The starting design was an 82-residue helical minibinder set against the strands and loops of a DUF3298 domain-containing protein from Clostridia. All structures and shifts in binding described here came from computation, not experiment.

Target sequence: MRTYQMNGKPEILEFTNYERMDEEKLFSNVYERLKENSDISIGEKQTGPSEDFYECTFSGSPFILFFDIDYGPSVYAESPEVMQELIHYFELPTNI

Starting binder: NNLSPEEIDEVLEEIAMEPGVKLEVARETYAEVSERLPGIEDDEKLLEIAVEVIQEIKYYRRMGSSKSHEEILEEVLAKYRQ

Here is the predicted structure of the unmutated complex.
């Protein structure tokens, strides 16, 4: 799954949509990919002004998963180490 | 204008793939930018500004800001009206 950090805002991870999926489908793929990792926890869905969000952890370190119907999924991670772990995880092949 | 309508739409399709947004939202954002910055005739520049608007909206929404679409749009555009 291809990702990139938002220009000038390295704490925001975005997901490319080269296949032109619906944003909900793209989010579902991201959510399921995170759920496959036993070191990742995904909290309960919370609803913000414009989007849904989930408080998550990677090996106990926090990050936030977002979904917006118009802008799709993204991740916020304050820790550069957590951000790099997430980037690396998404680069790995699925089901290996 | 330095791009055809078809060329502009091709770039908007690329914007929808990366940085990522519904294509219809990318088109609406470009139209808003173009209409509100009539002093800029460079279509490539207007497309760059549209990307900046999209990224700022995504950023503020991720940060839990109560700023509206209109407020974020006008904050970005103000930089280009000098």
């Amino acid at each position: 799954m291809r990702t990139y950090q938002m220009n000038g805002k390295p704490e925001i991870l975005e997901f490319t949509n080269y296949e032109r999926m619906d944003e909900e489908k793209l989010f579902s793929n991201v959510y399921e990919r995170l759920k496959e990792n036993s070191d990742i926890s995904i909290g309960e869905k919370q609803t913000g002004p414009s989007e849904d969000f989930y408080e998550c952890t990677f090996s106990g370190s926090p990050f936030i998963l977002f979904f917006d119907i118009d802008y799709g999924p993204s991740v916020y991670a304050e820790s550069p180490e957590v951000m790099q772990e997430l980037i690396h995880y998404f680069e790995l092949p699925t089901n290996i | 204008n330095n791009l055809s309508p078809e060329e502009i739409d091709e770039v908007l399709e690329e914007i929808a793939m990366e940085p990522g947004v519904k294509l219809e939202v990318a088109r609406e954002t470009y139209a808003e930018v173009s209409e509100r910055l009539p002093g800029i005739e460079d279509d490539e520049k207007l497309l760059e500004i549209a990307v900046e608007v999209i990224q700022e909206i995504k950023y503020y929404r991720r940060m839990g800001s109560s700023k509206s679409h209109e407020e974020i749009l006008e904050e970005v555009l103000a930089k280009y009206r000098q």

The binder's Val21, Val25, Ile54, Ile57, Lys58 and Arg61 gathered around target Tyr71. The end of its first helix lay along target Asn17 and Tyr18, while its third helix crossed target Met6, Ile12 and Phe66. This design was the first parent, the one to be mutated until another surpassed it.

The first design changed Met17 to His and Tyr59 to Arg. Met17, in the first helix, had rested against target Asn17, Tyr18 and Arg20, and Tyr59, in the third, against target Met6, Lys9 and Ile12. After these mutations, the binder was predicted to bind more loosely. It could not be placed reliably, but an arginine beside target Lys9 may have met charge repulsion.

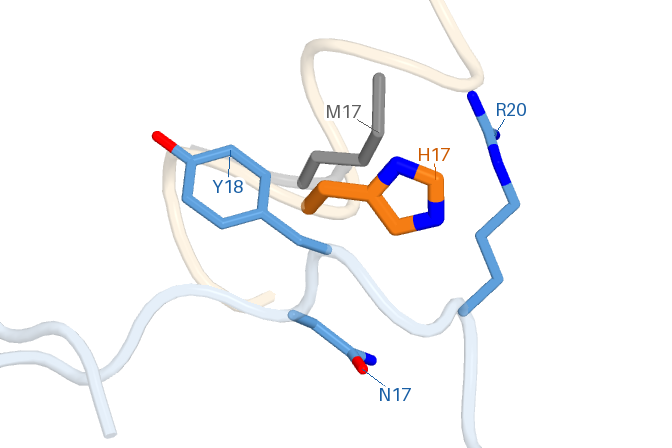
Met17 to His is shown near target Asn17, Tyr18 and Arg20, with the old side chain gray, the new one orange and target residues blue. Dashes in these pictures mark polar contacts in a single prediction; only those that persist from model to model count as bonds in the text.

Next came Glu18 to Val and Ile54 to Leu. Glu18 had touched target Tyr4 and Thr16 and hydrogen-bonded to Tyr18, while Ile54 had met target Tyr71. The binder bearing both underperformed the parent in the prediction. Its contacts were uncertain, though valine's side chain cannot hydrogen-bond, a plausible cost.

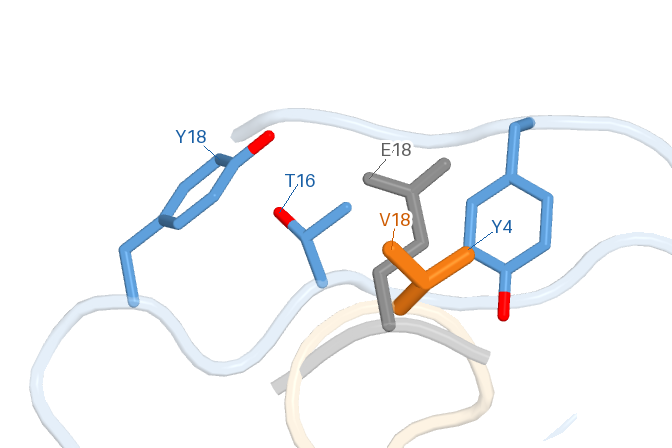
Glu18 to Val is shown with target Tyr4, Thr16 and Tyr18.

Ala16 to Gly, at a residue that had grazed target Asn17 and Arg20, was paired with Tyr59 to Leu, over target Met6, Lys9 and Ile12. Computed affinity decreased relative to the parent. No dependable complex emerged; glycine may have loosened the first helix, or leucine covered less surface than the ring.

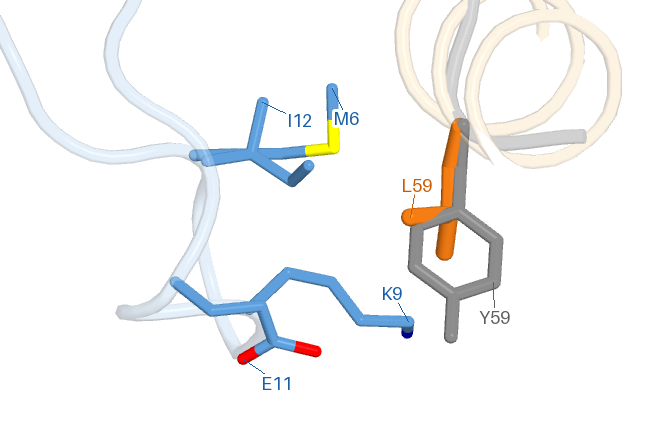
Tyr59 to Leu is shown with target Met6, Lys9, Glu11 and Ile12.

Another design combined Ala16 to Val, at that same rim, with Arg61 to Leu. Arg61 had contacted target Ser50 and Tyr71 and formed a salt bridge with Asp68. When these mutations entered the parent, predicted binding weakened. The binding arrangement was unresolved, but branched valine's poor fit to helices may have contributed.

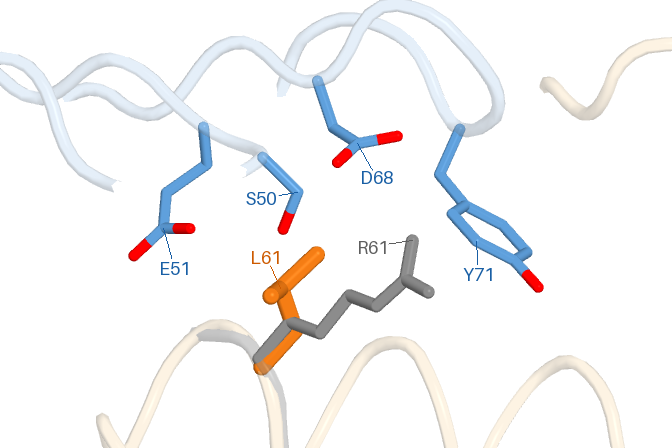
Arg61 to Leu is shown with target Ser50, Glu51, Asp68 and Tyr71.

Ala16 to Phe then accompanied Arg62 to Lys. Arg62 had lain across target Ile12 and Phe66, with polar bonds to Glu51, Ser74 and the Gly72 backbone. With this pair, affinity was expected to fall. Without a trustworthy structure, crowding by phenylalanine could not be distinguished from a poor fit of lysine.

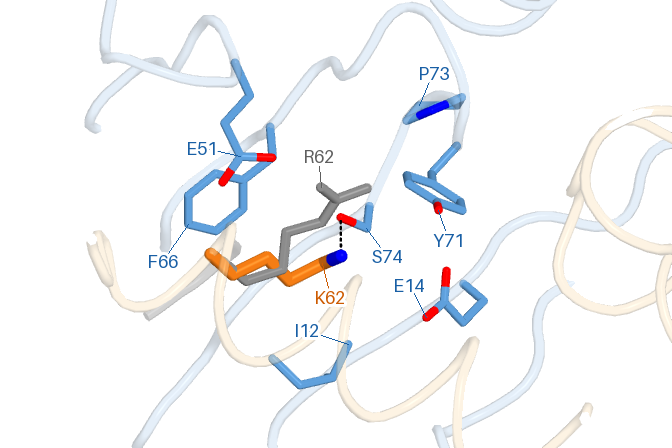
Arg62 to Lys is shown with target Ile12, Glu51, Phe66 and Ser74.

Gln55 to Arg and Lys58 to Asp both altered the third helix. Gln55 had brushed target Met6 and Asn7, and Lys58 had touched target Tyr71 and formed a salt bridge with Glu14. Afterward, the binder was predicted to hold more loosely. Its placement was doubtful, but aspartate would plausibly repel target Glu14.

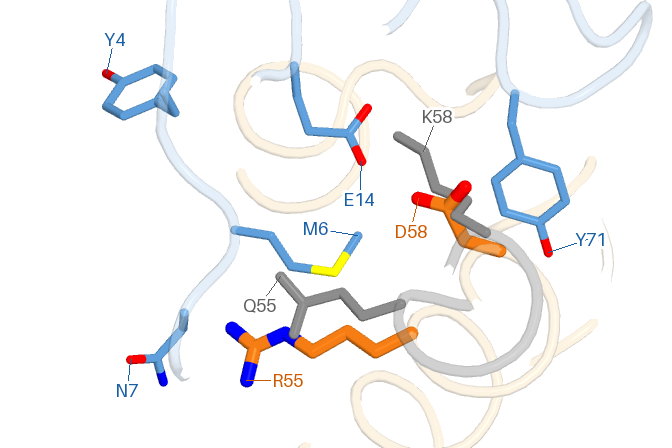
Lys58 to Asp and Gln55 to Arg are shown with target Met6, Asn7, Glu14 and Tyr71.

The next design made Lys22 to Arg and Arg61 to Phe. Lys22, in the loop after the first helix, had engaged target Glu23 and Asp70; Arg61 had paired with target Asp68. This binder performed like the parent in the prediction and was not carried forward. Arg22 kept the backbone hydrogen bond and salt bridge to Asp70 but lost Glu23, and Phe61 kept target Ser50 and Tyr71 but lost Asp68. Elsewhere, binder Tyr59 left target Ile12, while binder Glu13 gained a salt bridge to target Arg20. Gains and losses may have cancelled.

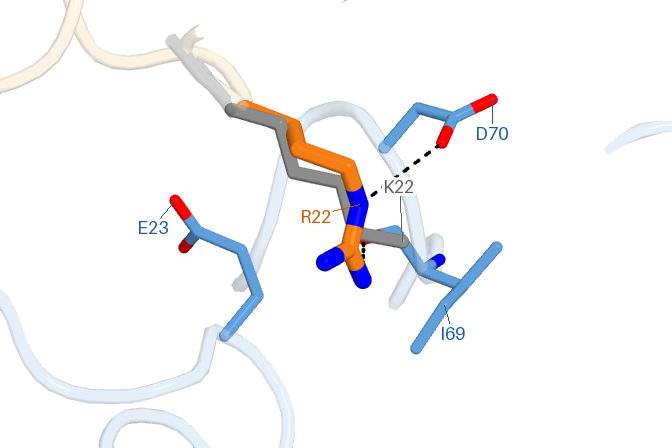
Lys22 to Arg is shown with target Glu23, Ile69 and Asp70.

Met17 to Tyr came with Leu23 to Tyr. Met17 had leaned on target Arg20, which Leu23 only skimmed from the second helix. Modelled affinity dropped below the parent's. The new contacts could not be established, though two bulky rings may have crowded this edge.

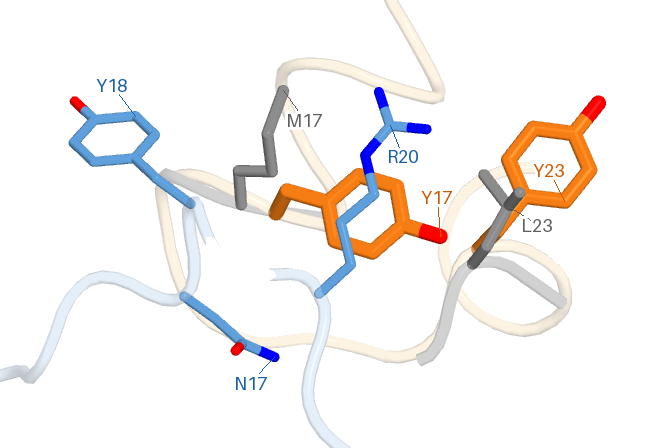
Met17 to Tyr and Leu23 to Tyr are shown with target Asn17, Tyr18 and Arg20.

Ala16 to Thr, near target Asn17, was joined by Ile54 to Glu, against target Tyr71. Introducing them weakened predicted binding. No convincing geometry resulted, but putting a charge among the nonpolar side chains around Tyr71 was probably costly.

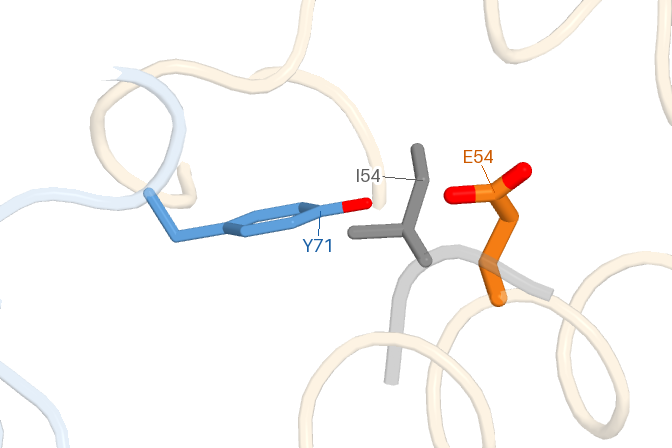
Ile54 to Glu is shown with target Tyr71.

Lys58 to Phe and Arg61 to Lys replaced the partners of target Glu14 and Asp68, respectively. With both replaced, affinity was expected to decrease. The complex was poorly defined, although phenylalanine could have left Glu14 without a compensating charge.

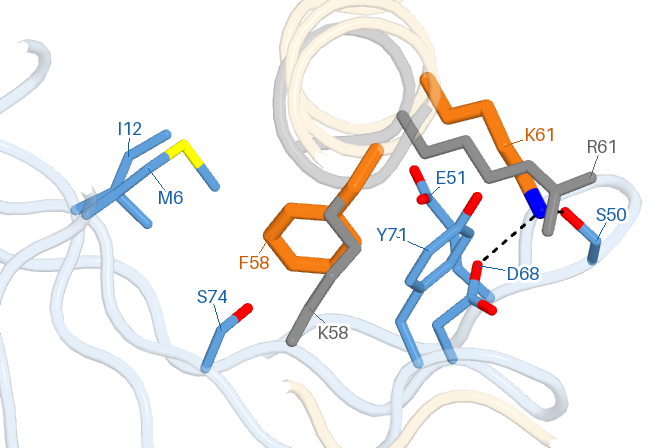
Lys58 to Phe and Arg61 to Lys are shown with target Met6, Ile12, Ser50, Asp68 and Tyr71.

Leu23 to Pro, at the fringe of target Arg20, was combined with Tyr59 to Lys, facing target Met6, Lys9 and Ile12. After these mutations, looser binding was predicted. The binder found no clear position; proline may have distorted the second helix, or lysine been repelled by target Lys9.

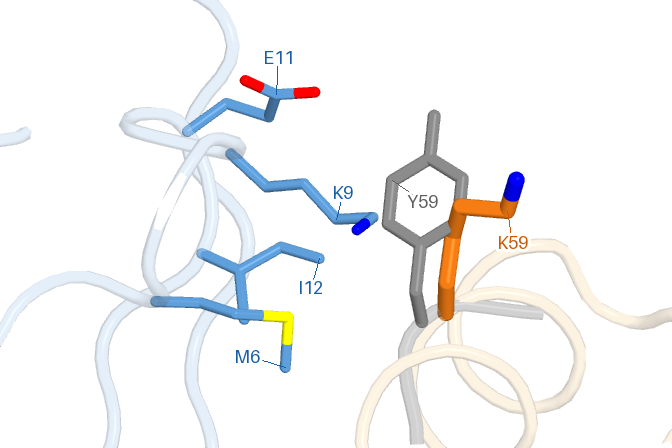
Tyr59 to Lys is shown with target Met6, Lys9, Glu11 and Ile12.

Glu18 to Asp shortened the acid bonded to target Tyr18, and Arg62 to Ile replaced the side chain spanning target Ile12, Phe66, Glu51 and Ser74. The binder bearing both far outperformed the parent in the prediction and took its place. Asp18 kept the hydrogen bond and now nestled against Tyr18, leaving target Tyr4. Ile62 gave up arginine's polar bonds but still covered Ile12 and Phe66. Binder Lys58 also gained packing against target Met6 and Glu14 and a hydrogen bond to the Tyr71 backbone. A compact hydrophobe may have suited the nonpolar patch, although neither mutation was tested alone.

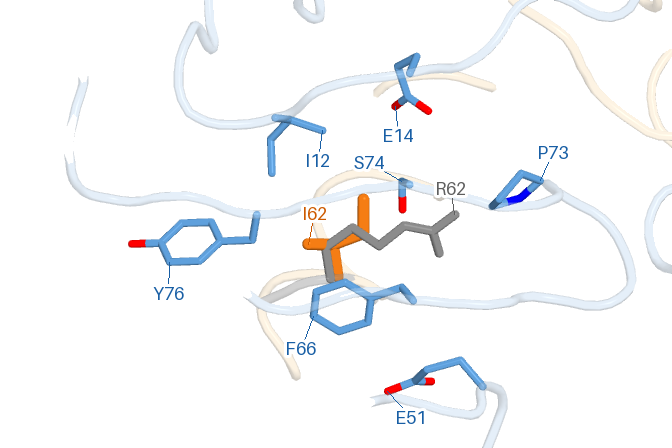
Arg62 to Ile is shown with target Ile12, Glu51, Phe66 and Ser74.

This parent received Met17 to Glu, beside target Asn17, Tyr18 and Arg20, and Tyr59 to Asn, beside target Met6, Lys9 and Ile12. Computed affinity decreased sharply. Glu17 gained a salt bridge to Arg20 and kept its backbone bond to Asn17, but no longer packed against that residue. Asn59 lost Met6, while binder Ile62 reached target Tyr76. The lost packing apparently outweighed the additions.

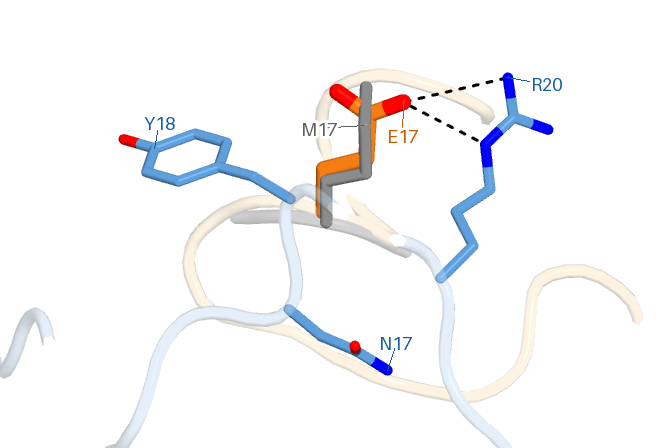
Met17 to Glu is shown with target Asn17, Tyr18 and Arg20.

Pro5 to Glu, at a position with no lasting target contact, came with Met17 to Gln, along target Asn17, Tyr18 and Arg20. When they were introduced, predicted binding weakened. Gln17 kept methionine's partners, but binder Lys58 lost packing against target Glu14, and binder Tyr59 against target Met6. The contacts at the mutated positions did not explain the decline.

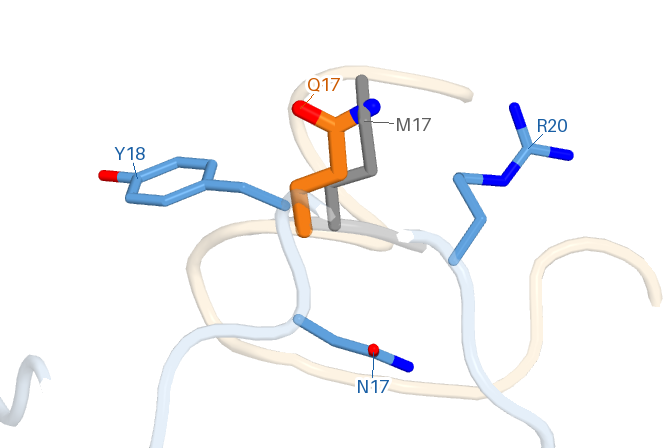
Met17 to Gln is shown with target Asn17, Tyr18 and Arg20.

Asp9 to Glu and Val25 to Ile followed. Asp9 had made no steady contact, whereas Val25, in the second helix, had touched target Asp70 and Tyr71. Affinity was expected to stay put, and the parent was retained. Glu9 remained free and Ile25 met the same partners, suggesting that the extra carbon added little.

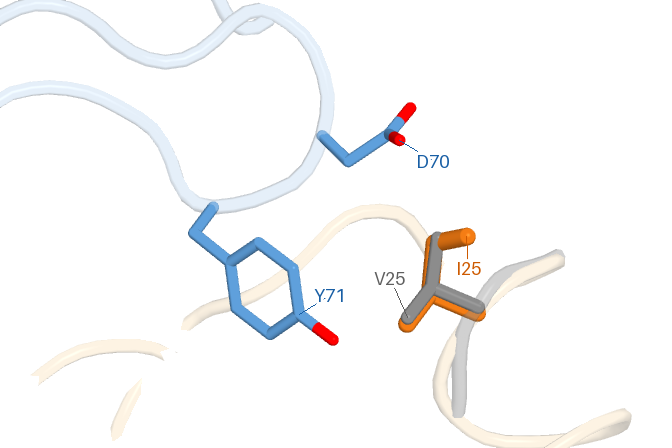
Val25 to Ile is shown with target Asp70 and Tyr71.

Pro19 to Gln was paired with Tyr59 to Trp. Pro19 had rested on target Tyr4 and bonded to it through the backbone; Tyr59 had covered target Met6, Lys9 and Ile12. After these mutations, the binder was predicted to bind tighter and became the parent. Gln19 kept the backbone bond and traded packing for further hydrogen bonding to Tyr4. Trp59 kept tyrosine's partners, while binder Lys58 lost its bond to the target Tyr71 backbone. Either the amide or the broader ring could have helped.

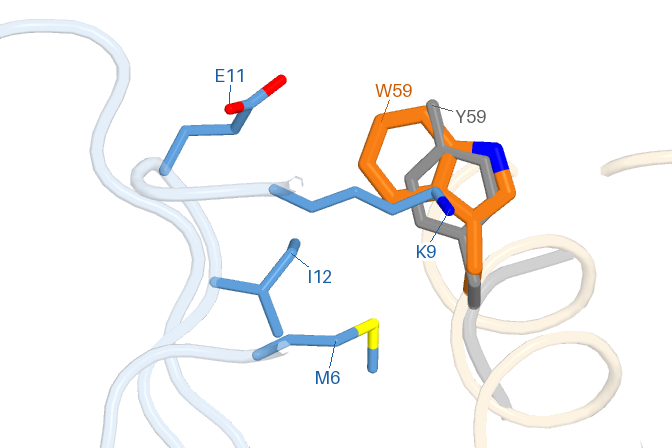
Tyr59 to Trp is shown with target Met6, Lys9, Glu11 and Ile12.

Lys58 to Arg changed a residue touching target Met6, Glu14 and Tyr71, and Trp59 to Tyr restored the original ring over target Met6, Lys9 and Ile12. This binder outperformed the parent in the prediction and was kept. Arg58 left Met6, retained the Glu14 salt bridge and added hydrogen bonds to target Tyr4 and the backbones of Tyr71 and Pro73. Tyr59 met the same partners as tryptophan. Arginine's broad, donor-rich tip was the likelier cause, though it was not isolated.

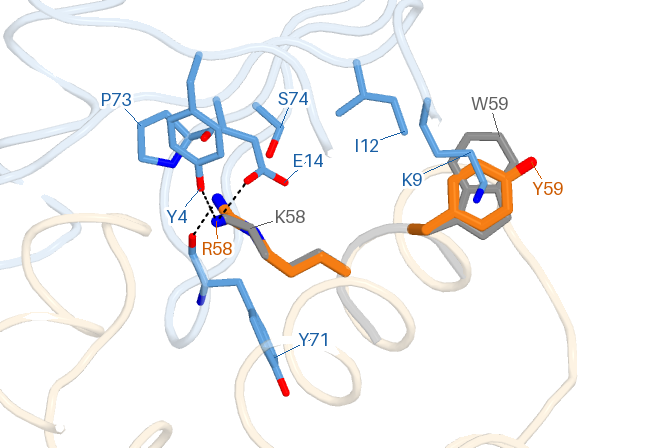
Lys58 to Arg and Trp59 to Tyr are shown with target Tyr4, Lys9, Ile12, Glu14, Tyr71 and Pro73.

That design was the best overall, carrying Glu18 to Asp, Pro19 to Gln, Lys58 to Arg and Arg62 to Ile. Its interface was modelled with confidence, and its predicted binding was far better than the start's.

Final binder: NNLSPEEIDEVLEEIAMDQGVKLEVARETYAEVSERLPGIEDDEKLLEIAVEVIQEIRYYRIMGSSKSHEEILEEVLAKYRQ

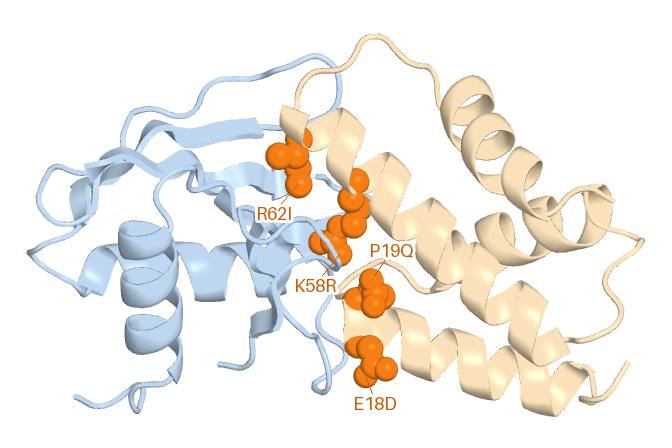
The final complex is shown with the target pale blue, the binder pale orange and side chains that differ from the start as orange spheres.

For this target, the predictions favored a nonpolar cradle of binder Val21, Val25, Ile54 and Ile57 around target Tyr71, with a basic residue at binder position 22 for target Asp70. Along the third helix, they favored arginine at 58 for target Glu14 and the nearby backbone, an aromatic ring at 59 over target Met6, Lys9 and Ile12, and isoleucine at 62 against target Ile12 and Phe66. In the first helix, they favored methionine at 17, aspartate at 18 for target Tyr18, and glutamine at 19 for target Tyr4.

The predictions disfavored designs that put a charge at binder position 54, removed the positive charge at 58, gave up the ring at 59, or replaced Ala16 or Met17. Because mutations came in pairs, each of these preferences remained an inference.